Designing an antibody against a VOC family protein

How can a binder cover exposed hydrophobic side chains while accommodating the charges beside them? That is the problem posed by this VOC family protein from Actinomycetota, whose site combines strands bearing tryptophan and methionine with loops rich in proline and acidic residues. Every structure and binding outcome here comes from computation, and none has been measured.

Target sequence: MTQTATPNPVTWFEIHSADPDRTKAFYGSVFGWTFDDSMPGYSMIDLGDGAPIGGGIAHNDNQYPNDAVFLVQVPDVAAALAAVTEHGGSVVAEQQQTPIGLTFGYAANPDGSVFGVWCPPAE

Starting antibody Fv: VH: EVQLVESGGGLVQPGGSLRLSCAASGFTSSSANYHWVRQAPGKGLEWVASIYTGIGNTYYADSVKGRFTISADTSKNTAYLQMNSLRAEDTAVYYCARIKFEVSRGMHVSLAYWGQGTLVTVSS VL: DIQMTQSPSSLSASVGDRVTITCRASQDIYNSLAWYQQKPGKAPKLLIYSADRLASGVPSRFSGSRSGTDFTLTISSLQPEDFATYYCQQTSIDYPLWTFGQGTKVEIK

Computed backbone of the complex, before any changes:
């Protein structure tokens, strides 16, 4: 039997903030980031050509901590969240989807550290 | 190598029906999204319909909504466009296309893969 | 719907000229814009994605740029094989109803 699976990579990160405008100003000033604000409630980060990972800034809605989380890219978000539960983690937010088939969700490891999982739209 | 081949075009009278196929090769059937773009003779490109098979969403341009139905059979790597109540203005070359997805500067899609098209002529 | 207004509808230029084609989006789409080349009798071919990035195999004489909702395709030194029609397209992932500009036909003298 030949193993063909590779580890699921981290390909997205997300900053959750009670004050996204201040957060964008900070990262823009310190690291030169620029932001796509064309979508309500979510700013995508322009990290320049060839960046191996993408990122966004979201308002935390005063219900979640100010934090920064990585998102693991998976082929099936619902299946990944089920596997998290089977291995002692917990689901923070069940699978959600965008109009073009991008899916995502959030989980916590057994120590309570939050991370996300996501699947890009099919090509 | 990804390849898209359209078929099923032809001559049809106004009010008639026609079904187009887009056969895809060079990728797996487990996840596939298809897009139809048409071009009337001497005119520009017009997006017609999209299917996102993983989540089951379909989208249509206003000009075809209610008359055209996009579908896919993932086991055959094939998408279909069922065209009903055809009108003279539906005369066009119909292209099948698929996207490429990028993340480095936010999330971006583009129609990177195109078939060579199939002609539909709606005429009495 | 996001409307794409492309200009000019046609132009004529000599080999070696710098050619500029513009496209305006009806609302902010950031870099979510692609440019396509279509030669007579052929399917469109992707030239530029993400407003200013060259697709694989596209010659470096092609470039794209954005200023707000205005987008520009530039051919720095027109070649005989660049006779074609060029289209812009909005590609926002948040807005699945895609639209194209009406096209620009480039004729070489």
């Amino acid at each position: 039997m030949t193993q063909t699976a590779t580890p699921n990579p981290v390909t997205w990160f997300e900053i959750h903030s009670a004050d996204p405008d201040r957060t964008k100003a900070f990262y823009g000033s310190v690291f030169g980031w620029t932001f796509d604000d064309s979508m309500p409630g979510y700013s995508m980060i322009d990290l320049g050509d060839g960046a191996p990972i993408g990122g966004g800034i979201a308002h935390n809605d005063n219900q979640y901590p100010n934090d920064a989380v990585f998102l693991v890219q998976v082929p099936d978000v619902a299946a990944a969240l089920a596997a998290v539960t089977e291995h002692g983690g917990s689901v923070v937010a069940e699978q959600q989807q965008t109009p073009i088939g991008l899916t995502f969700g959030y989980a916590a490891n057994p120590d309570g550290s939050v991370f996300g999982v996501w699947c890009p739209p099919a090509e | 190598e990804v390849q898209l081949v359209e078929s099923g075009g032809g001559l049809v009278q106004p009010g008639g029906s026609l079904r187009l196929s887009c056969a895809a090769s060079g990728f797996t059937s487990s996840s596939a999204n298809y897009h139809w773009v048409r071009q009337a003779p001497g005119k520009g490109l017009e997006w017609v319909a999209s299917i996102y098979t993983g989540i089951g969403n379909t989208y249509y341009a206003d000009s075809v909504k209610g008359r055209f139905t996009i579908s896919a059979d993932t086991s055959k790597n094939t998408a279909y466009l069922q065209m009903n109540s055809l009108r003279a203005e539906d005369t066009a070359v119909y292209y099948c296309a698929r996207i490429k997805f990028e993340v480095s500067r936010g999330m971006h899609v583009s129609l990177a893969y195109w078939g060579q098209g199939t002609l539909v002529t709606v005429s009495s | 719907d996001i409307q794409m207004t492309q200009s000019p509808s046609s132009l004529s230029a000599s080999v070696g000229d710098r050619v500029t084609i513009t496209c305006r989006a009806s609302q902010d789409i950031y870099n979510s814009l692609a440019w396509y080349q279509q030669k007579p009798g052929k399917a469109p071919k992707l030239l530029i994605y993400s407003a200013d990035r060259l697709a694989s195999g596209v010659p470096s004489r092609f470039s794209g740029s954005r200023s707000g909702t205005d987008f520009t395709l530039t051919i720095s030194s027109l070649q005989p094989e660049d006779f074609a029609t060029y289209y812009c397209q909005q590609t926002s992932i948040d807005y699945p109803l895609w639209t194209f500009g009406q096209g620009t036909k480039v004729e070489i003298k």

HC and LC mark the binder's heavy and light chains, each numbered sequentially; residues without either label belong to the target. Each candidate is built from and compared with the incumbent, the best design so far.

1. Problem: Would leucine in place of HC Phe101, in CDR-H3, tighten or loosen the predicted grip? Solution: Neither, likely, so the incumbent stays. Phenylalanine rests against Trp118, Pro120 and Pro121. Leucine touches Pro121 and Glu123 and keeps the backbone hydrogen bond to Glu123, while HC Asn33 gains one to that residue. A smaller hydrophobic side chain appears adequate.

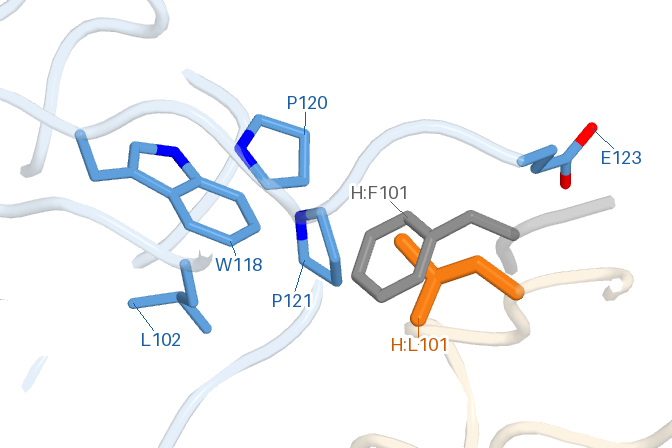
Leucine (new, orange) in place of HC Phe101 (old, gray), with target Trp118, Pro120, Pro121 and Glu123 in blue. Only one of the repeated predictions is pictured each time, with dashes for its possible hydrogen bonds; only those that persist from model to model count as bonds in the text.

2. Problem: Are proline in place of HC Ser104 (CDR-H3) and lysine in place of LC Arg53 (CDR-L2) worth keeping? Solution: No, predicted binding declines. Serine's backbone hydrogen bond to Leu47 and contact with Ala51 disappear, as does the backbone bond from HC Gly106 to Ile45. Lysine forms a salt bridge with Asp46, whereas arginine paired with Asp49. Proline, lacking an amide hydrogen, may disrupt the backbone pairing, but the two effects are not separated.

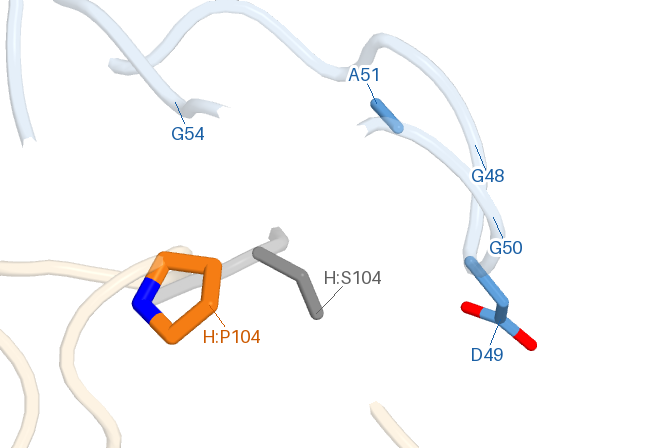
Proline in place of HC Ser104, near Gly48, Asp49 and Ala51.

3. Problem: Is histidine in place of LC Tyr30, in CDR-L1, a gain or a loss for predicted binding? Solution: Seemingly a wash, and it is not adopted. Tyrosine lies against Phe35, Asp36 and Asp46 and hydrogen-bonds to Asp46; histidine contacts only Ser38. Tyrosine's extensive contacts may therefore be worth less than they look.

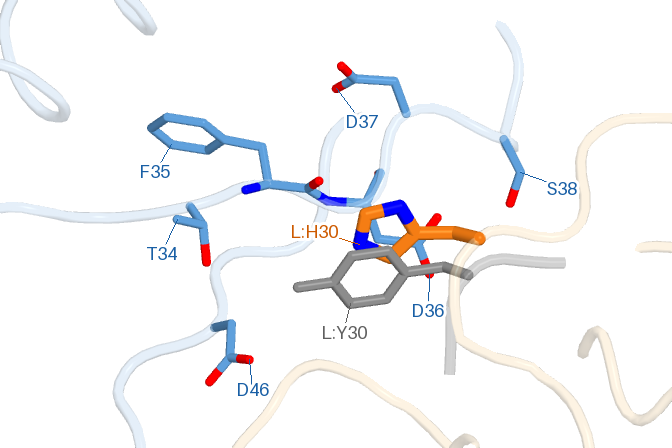
Histidine in place of LC Tyr30, near Phe35, Asp36, Ser38 and Asp46.

4. Problem: Would methionine in place of HC Asn33 (CDR-H1), with valine in place of LC Asp94 (CDR-L3), tighten or loosen the modelled grip? Solution: Loosen it. Asparagine touches Ala122 and hydrogen-bonds to its backbone. Methionine instead meets Ile100, which HC Tyr52 leaves. Valine, like aspartate, reaches only Met39. The lost hydrogen bond is a plausible cost, though either replacement could be responsible.

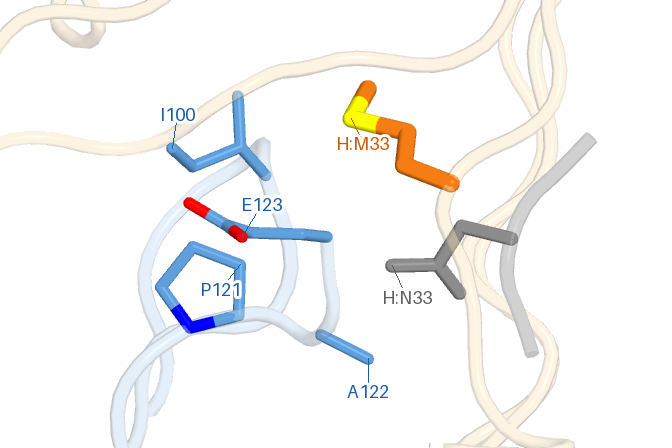
Methionine in place of HC Asn33, near Ile100 and Ala122.

5. Problem: Are lysine in place of HC Ser31 (CDR-H1) and tryptophan in place of LC Asp94 worth keeping? Solution: Yes, predicted binding improves, and this candidate becomes the incumbent. Serine only grazes Ala122, whereas lysine hydrogen-bonds to the backbone of Pro75. Tryptophan extends aspartate's Met39 contact to Tyr42 and Met44, and LC Ile93 also reaches Met44. A broad ring should suit this methionine and aromatic patch, but this comparison cannot divide the credit.

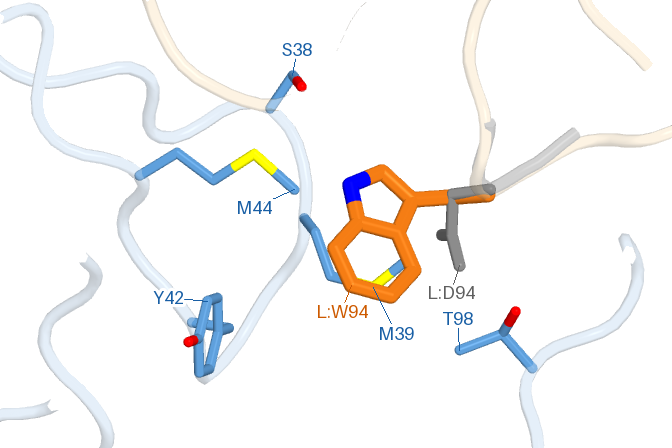
Tryptophan in place of LC Asp94, near Met39, Tyr42 and Met44.

6. Problem: Is tyrosine in place of HC Lys100, in CDR-H3, a gain or a loss for predicted binding? Solution: Seemingly a loss. Both side chains merely brush Glu123, so the contacts offer no explanation. Removing a positive charge near the acidic end of the target may matter.

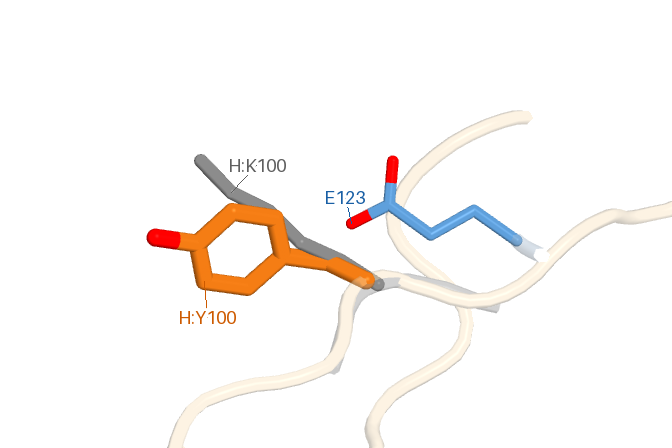
Tyrosine in place of HC Lys100, near Glu123.

7. Problem: Would serine in place of LC Arg53 tighten or loosen the computed grip? Solution: Neither, likely, and arginine stays. Its packing and salt bridge with Asp49 give way to a hydrogen bond to the same residue, while HC Val103 gains contact with Trp118. A neutral polar partner seems sufficient for Asp49.

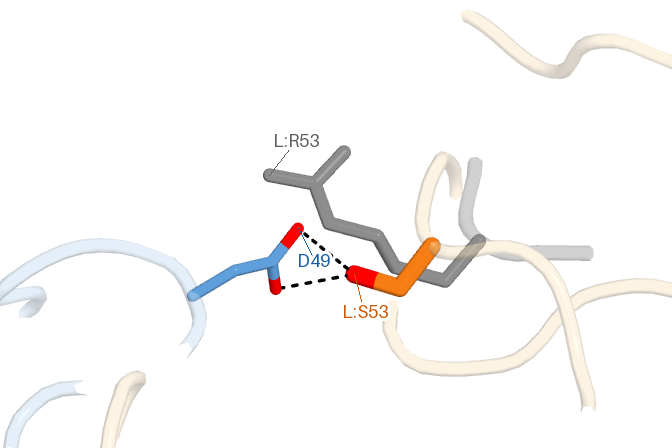
Serine in place of LC Arg53, near Asp49.

8. Problem: Are isoleucine in place of HC Tyr59 (CDR-H2) and leucine in place of LC Tyr30 worth keeping? Solution: No, modelled binding declines. HC Tyr59 sits against Pro99 and hydrogen-bonds to its backbone, while isoleucine hardly reaches it. Leucine lies along Asp36, Asp37 and Ser38 without the bond to Asp46. LC Ile93 also loses Met44, and LC Trp94 loses Tyr42. Since histidine is tolerated at LC position 30, suspicion leans toward the HC replacement, without proof.

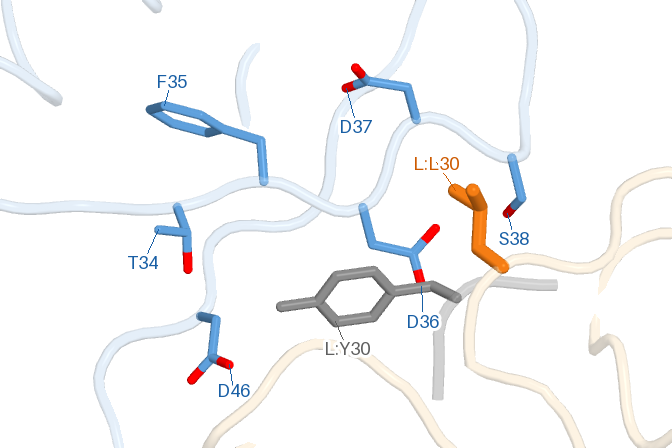
Leucine in place of LC Tyr30, near Asp36, Asp37, Ser38 and Asp46.

9. Problem: Is lysine in place of HC Ala32, in CDR-H1, a gain or a loss for predicted binding? Solution: Seemingly a gain, making this the incumbent. The contacts do not show why: both residues only skim Ala122 and Glu123, while HC Lys31 loses its bond to Pro75 and HC Arg105 its salt bridge with Asp46. Longer-range attraction to the acidic target is one possibility.

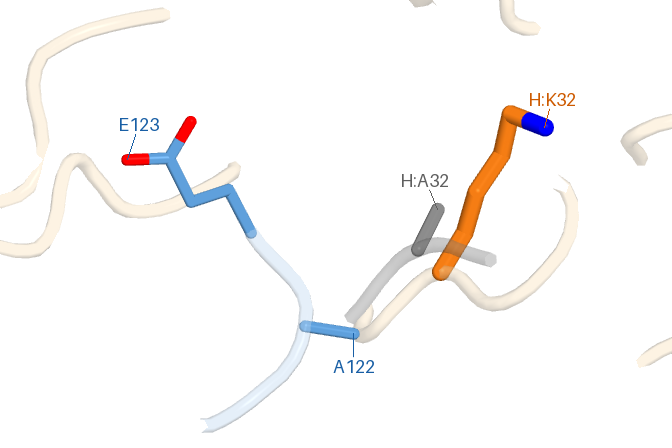
Lysine in place of HC Ala32, near Ala122 and Glu123.

10. Problem: Would tryptophan in place of HC Phe101 tighten or loosen the predicted grip? Solution: Loosen it greatly. Tryptophan keeps Pro120 and Pro121 and adds a hydrogen bond to the Pro121 backbone, but leaves Trp118, while HC Met107 loses Trp12. Leucine also gives up Trp118 with little effect, so the likelier trouble is excess bulk disturbing the neighbouring packing.

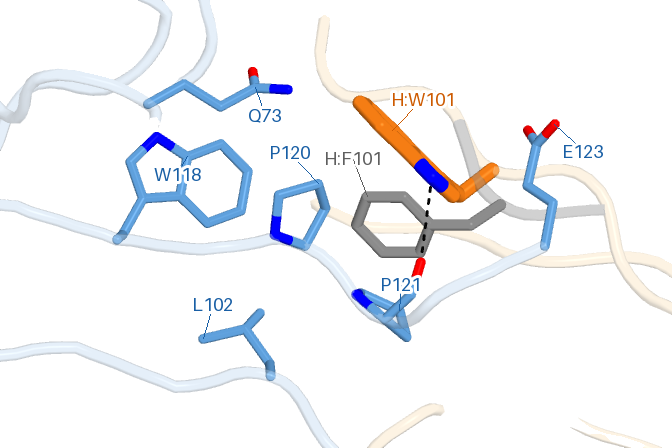
Tryptophan in place of HC Phe101, near Trp118, Pro120, Pro121 and Glu123.

11. Problem: Is methionine in place of HC Tyr59 worth keeping? Solution: No, expected binding declines. Methionine still touches Pro99 but cannot supply tyrosine's hydrogen bond to its backbone, and HC Val103 loses Trp12. Together with the isoleucine candidate, this suggests that the position benefits from tyrosine's ring and hydroxyl.

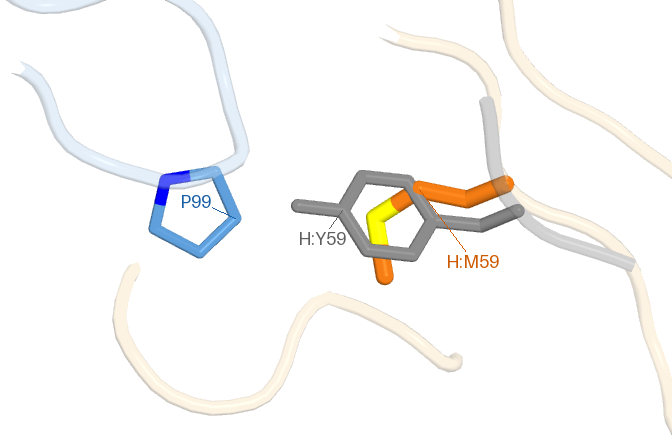
Methionine in place of HC Tyr59, near Pro99.

12. Problem: Is proline in place of HC Gly106, in CDR-H3, a gain or a loss for predicted binding? Solution: Seemingly a large loss. Glycine lightly touches Trp12, Met44 and Ile45. Proline presses against Trp12, Met44 and Trp118, but neighbouring HC Arg105 comes off Asp46. The loop may need glycine's small size or backbone freedom more than added hydrophobic contact.

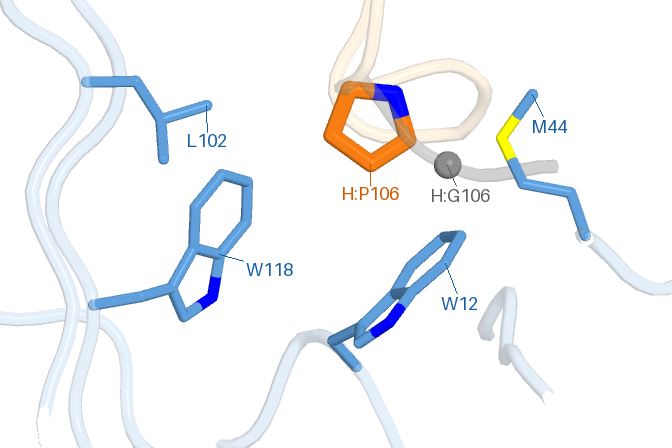
Proline in place of HC Gly106, near Trp12, Met44 and Trp118, with the old binder overlaid on the new pose.

13. Problem: Would isoleucine in place of HC Tyr52 (CDR-H2), with leucine in place of HC Gly106, tighten or loosen the modelled grip? Solution: Loosen it. Isoleucine keeps tyrosine's contact with Ile100. Leucine meets Met44 and Asp46, putting a nonpolar group beside a charge. Backbone-directed hydrogen bonds from HC Asn33 to Glu123 and HC Asn57 to Pro99 vanish. Crowding at HC position 106 is plausible, but is not isolated here.

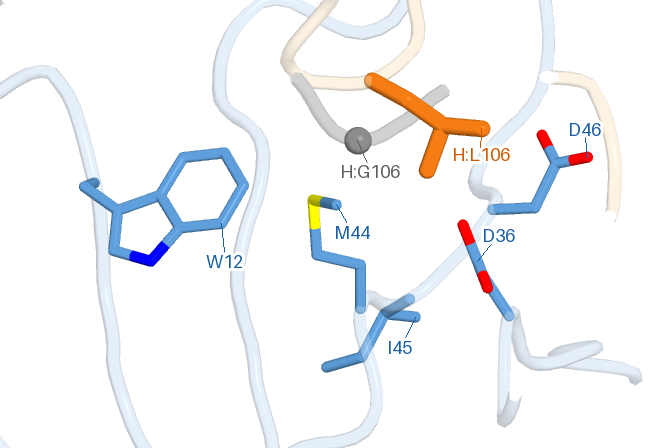
Leucine in place of HC Gly106, near Trp12, Met44, Ile45 and Asp46.

14. Problem: Is threonine in place of HC Arg105, in CDR-H3, worth keeping? Solution: No, predicted binding declines sharply. Arginine lies along Asp46 and Gly48, whereas threonine contacts only Ala51. Although arginine makes no salt bridge in the incumbent, its reach and positive charge probably suit this acidic stretch.

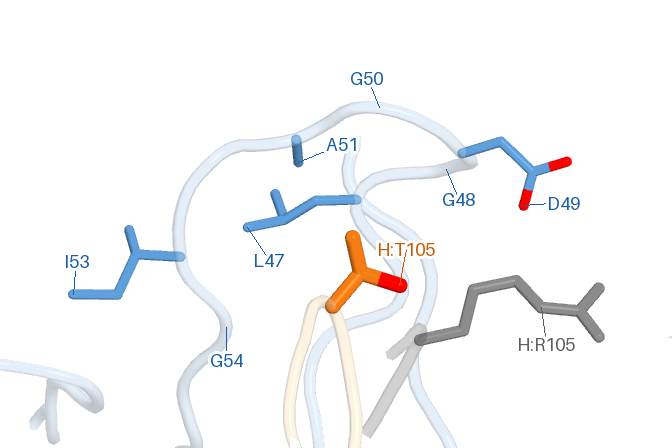
Threonine in place of HC Arg105, near Gly48, Asp49 and Ala51.

15. Problem: Is aspartate in place of LC Trp94 a gain or a loss for computed binding? Solution: Seemingly a large loss. Restoring the starting residue keeps Met39 but gives up Tyr42 and Met44, and LC Tyr95 loses its hydrogen bond to the Ser38 backbone. HC Lys31 regains Pro75 without rescuing the candidate. This isolates the value of tryptophan, presumably as cover for the hydrophobic patch.

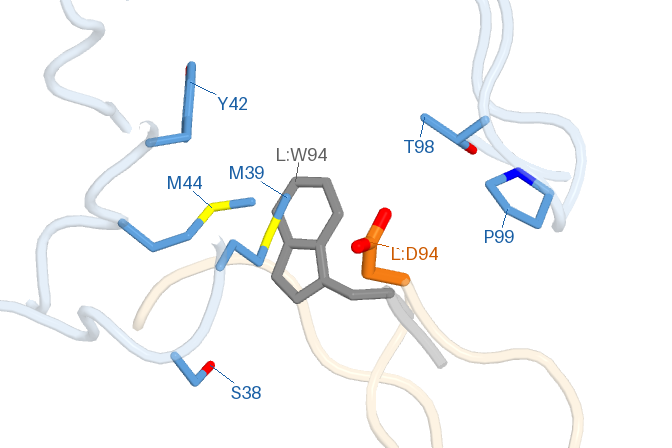
Aspartate in place of LC Trp94, near Met39, Tyr42 and Met44.

16. Problem: Would glycine in place of LC Ile93, in CDR-L3, tighten or loosen the predicted grip? Solution: Loosen it greatly. Isoleucine spans Met44 and Ile100, while glycine scarcely touches Ile100. LC Trp94 also loses Tyr42, and HC Phe101 loses Trp118. Removing the side chain probably leaves a hydrophobic gap and unsettles the surrounding fit.

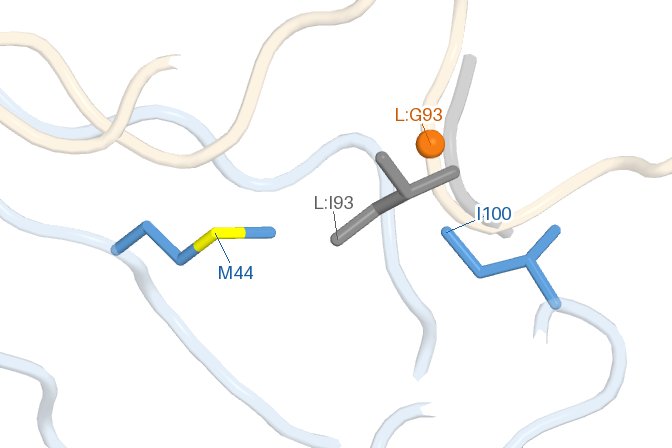
Glycine in place of LC Ile93, near Met44 and Ile100.

17. Problem: Are leucine in place of HC Gly106 and arginine in place of LC Tyr95 (CDR-L3) worth keeping? Solution: No, modelled binding declines. Leucine again meets Met44 and Asp46, and HC Asn57 again loses Pro99. Arginine forfeits tyrosine's hydrogen bond to the Ser38 backbone and only brushes Ser38 and Ile100. Either replacement could contribute, though every candidate lacking HC Gly106 fares worse.

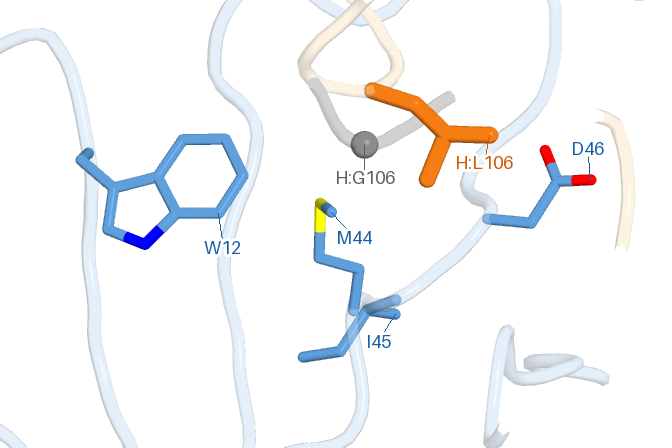
Leucine in place of HC Gly106, near Trp12, Met44, Ile45 and Asp46.

The best design overall is candidate 9, carrying HC Lys31, HC Lys32 and LC Trp94. It is predicted to bind far better than the starting antibody, and its interface is modelled with confidence.

Final sequence: VH: EVQLVESGGGLVQPGGSLRLSCAASGFTSSKKNYHWVRQAPGKGLEWVASIYTGIGNTYYADSVKGRFTISADTSKNTAYLQMNSLRAEDTAVYYCARIKFEVSRGMHVSLAYWGQGTLVTVSS VL: DIQMTQSPSSLSASVGDRVTITCRASQDIYNSLAWYQQKPGKAPKLLIYSADRLASGVPSRFSGSRSGTDFTLTISSLQPEDFATYYCQQTSIWYPLWTFGQGTKVEIK

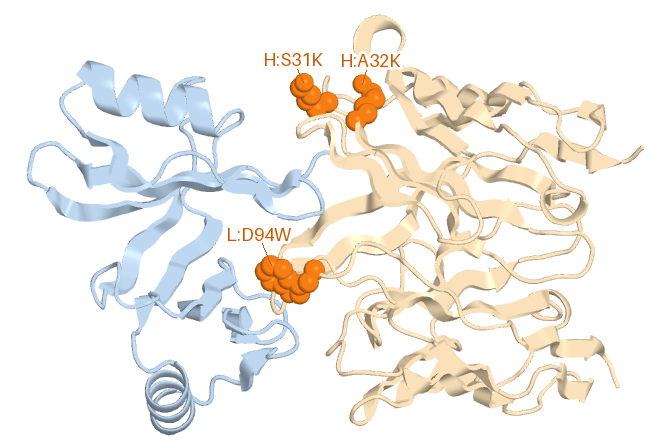
The final complex, with the target pale blue, the binder pale orange and side chains differing from the start as orange spheres.

What does this target want? The predictions favor a large aromatic at LC position 94 over Met39, Tyr42 and Met44, beside hydrophobic LC Ile93 spanning Met44 and Ile100. In CDR-H3 they favor long, positive HC Arg105 by Asp46, glycine at HC position 106, and phenylalanine or leucine at HC position 101. HC Met107 covers Trp12, Met44, Leu102 and Trp118, although it is never varied. Tyrosine suits HC position 59 against Pro99, and lysine is preferred at HC positions 32 and 100, possibly for its charge. LC positions 30 and 53 tolerate the polar alternatives histidine and serine, respectively.

The predictions argue against tryptophan at HC position 101, proline or added bulk at HC position 106, and shortening HC Arg105, LC Ile93 or LC Trp94. They also caution against chasing individual bonds: the salt bridge from HC Arg105 to Asp46 returns in several candidates expected to bind less well.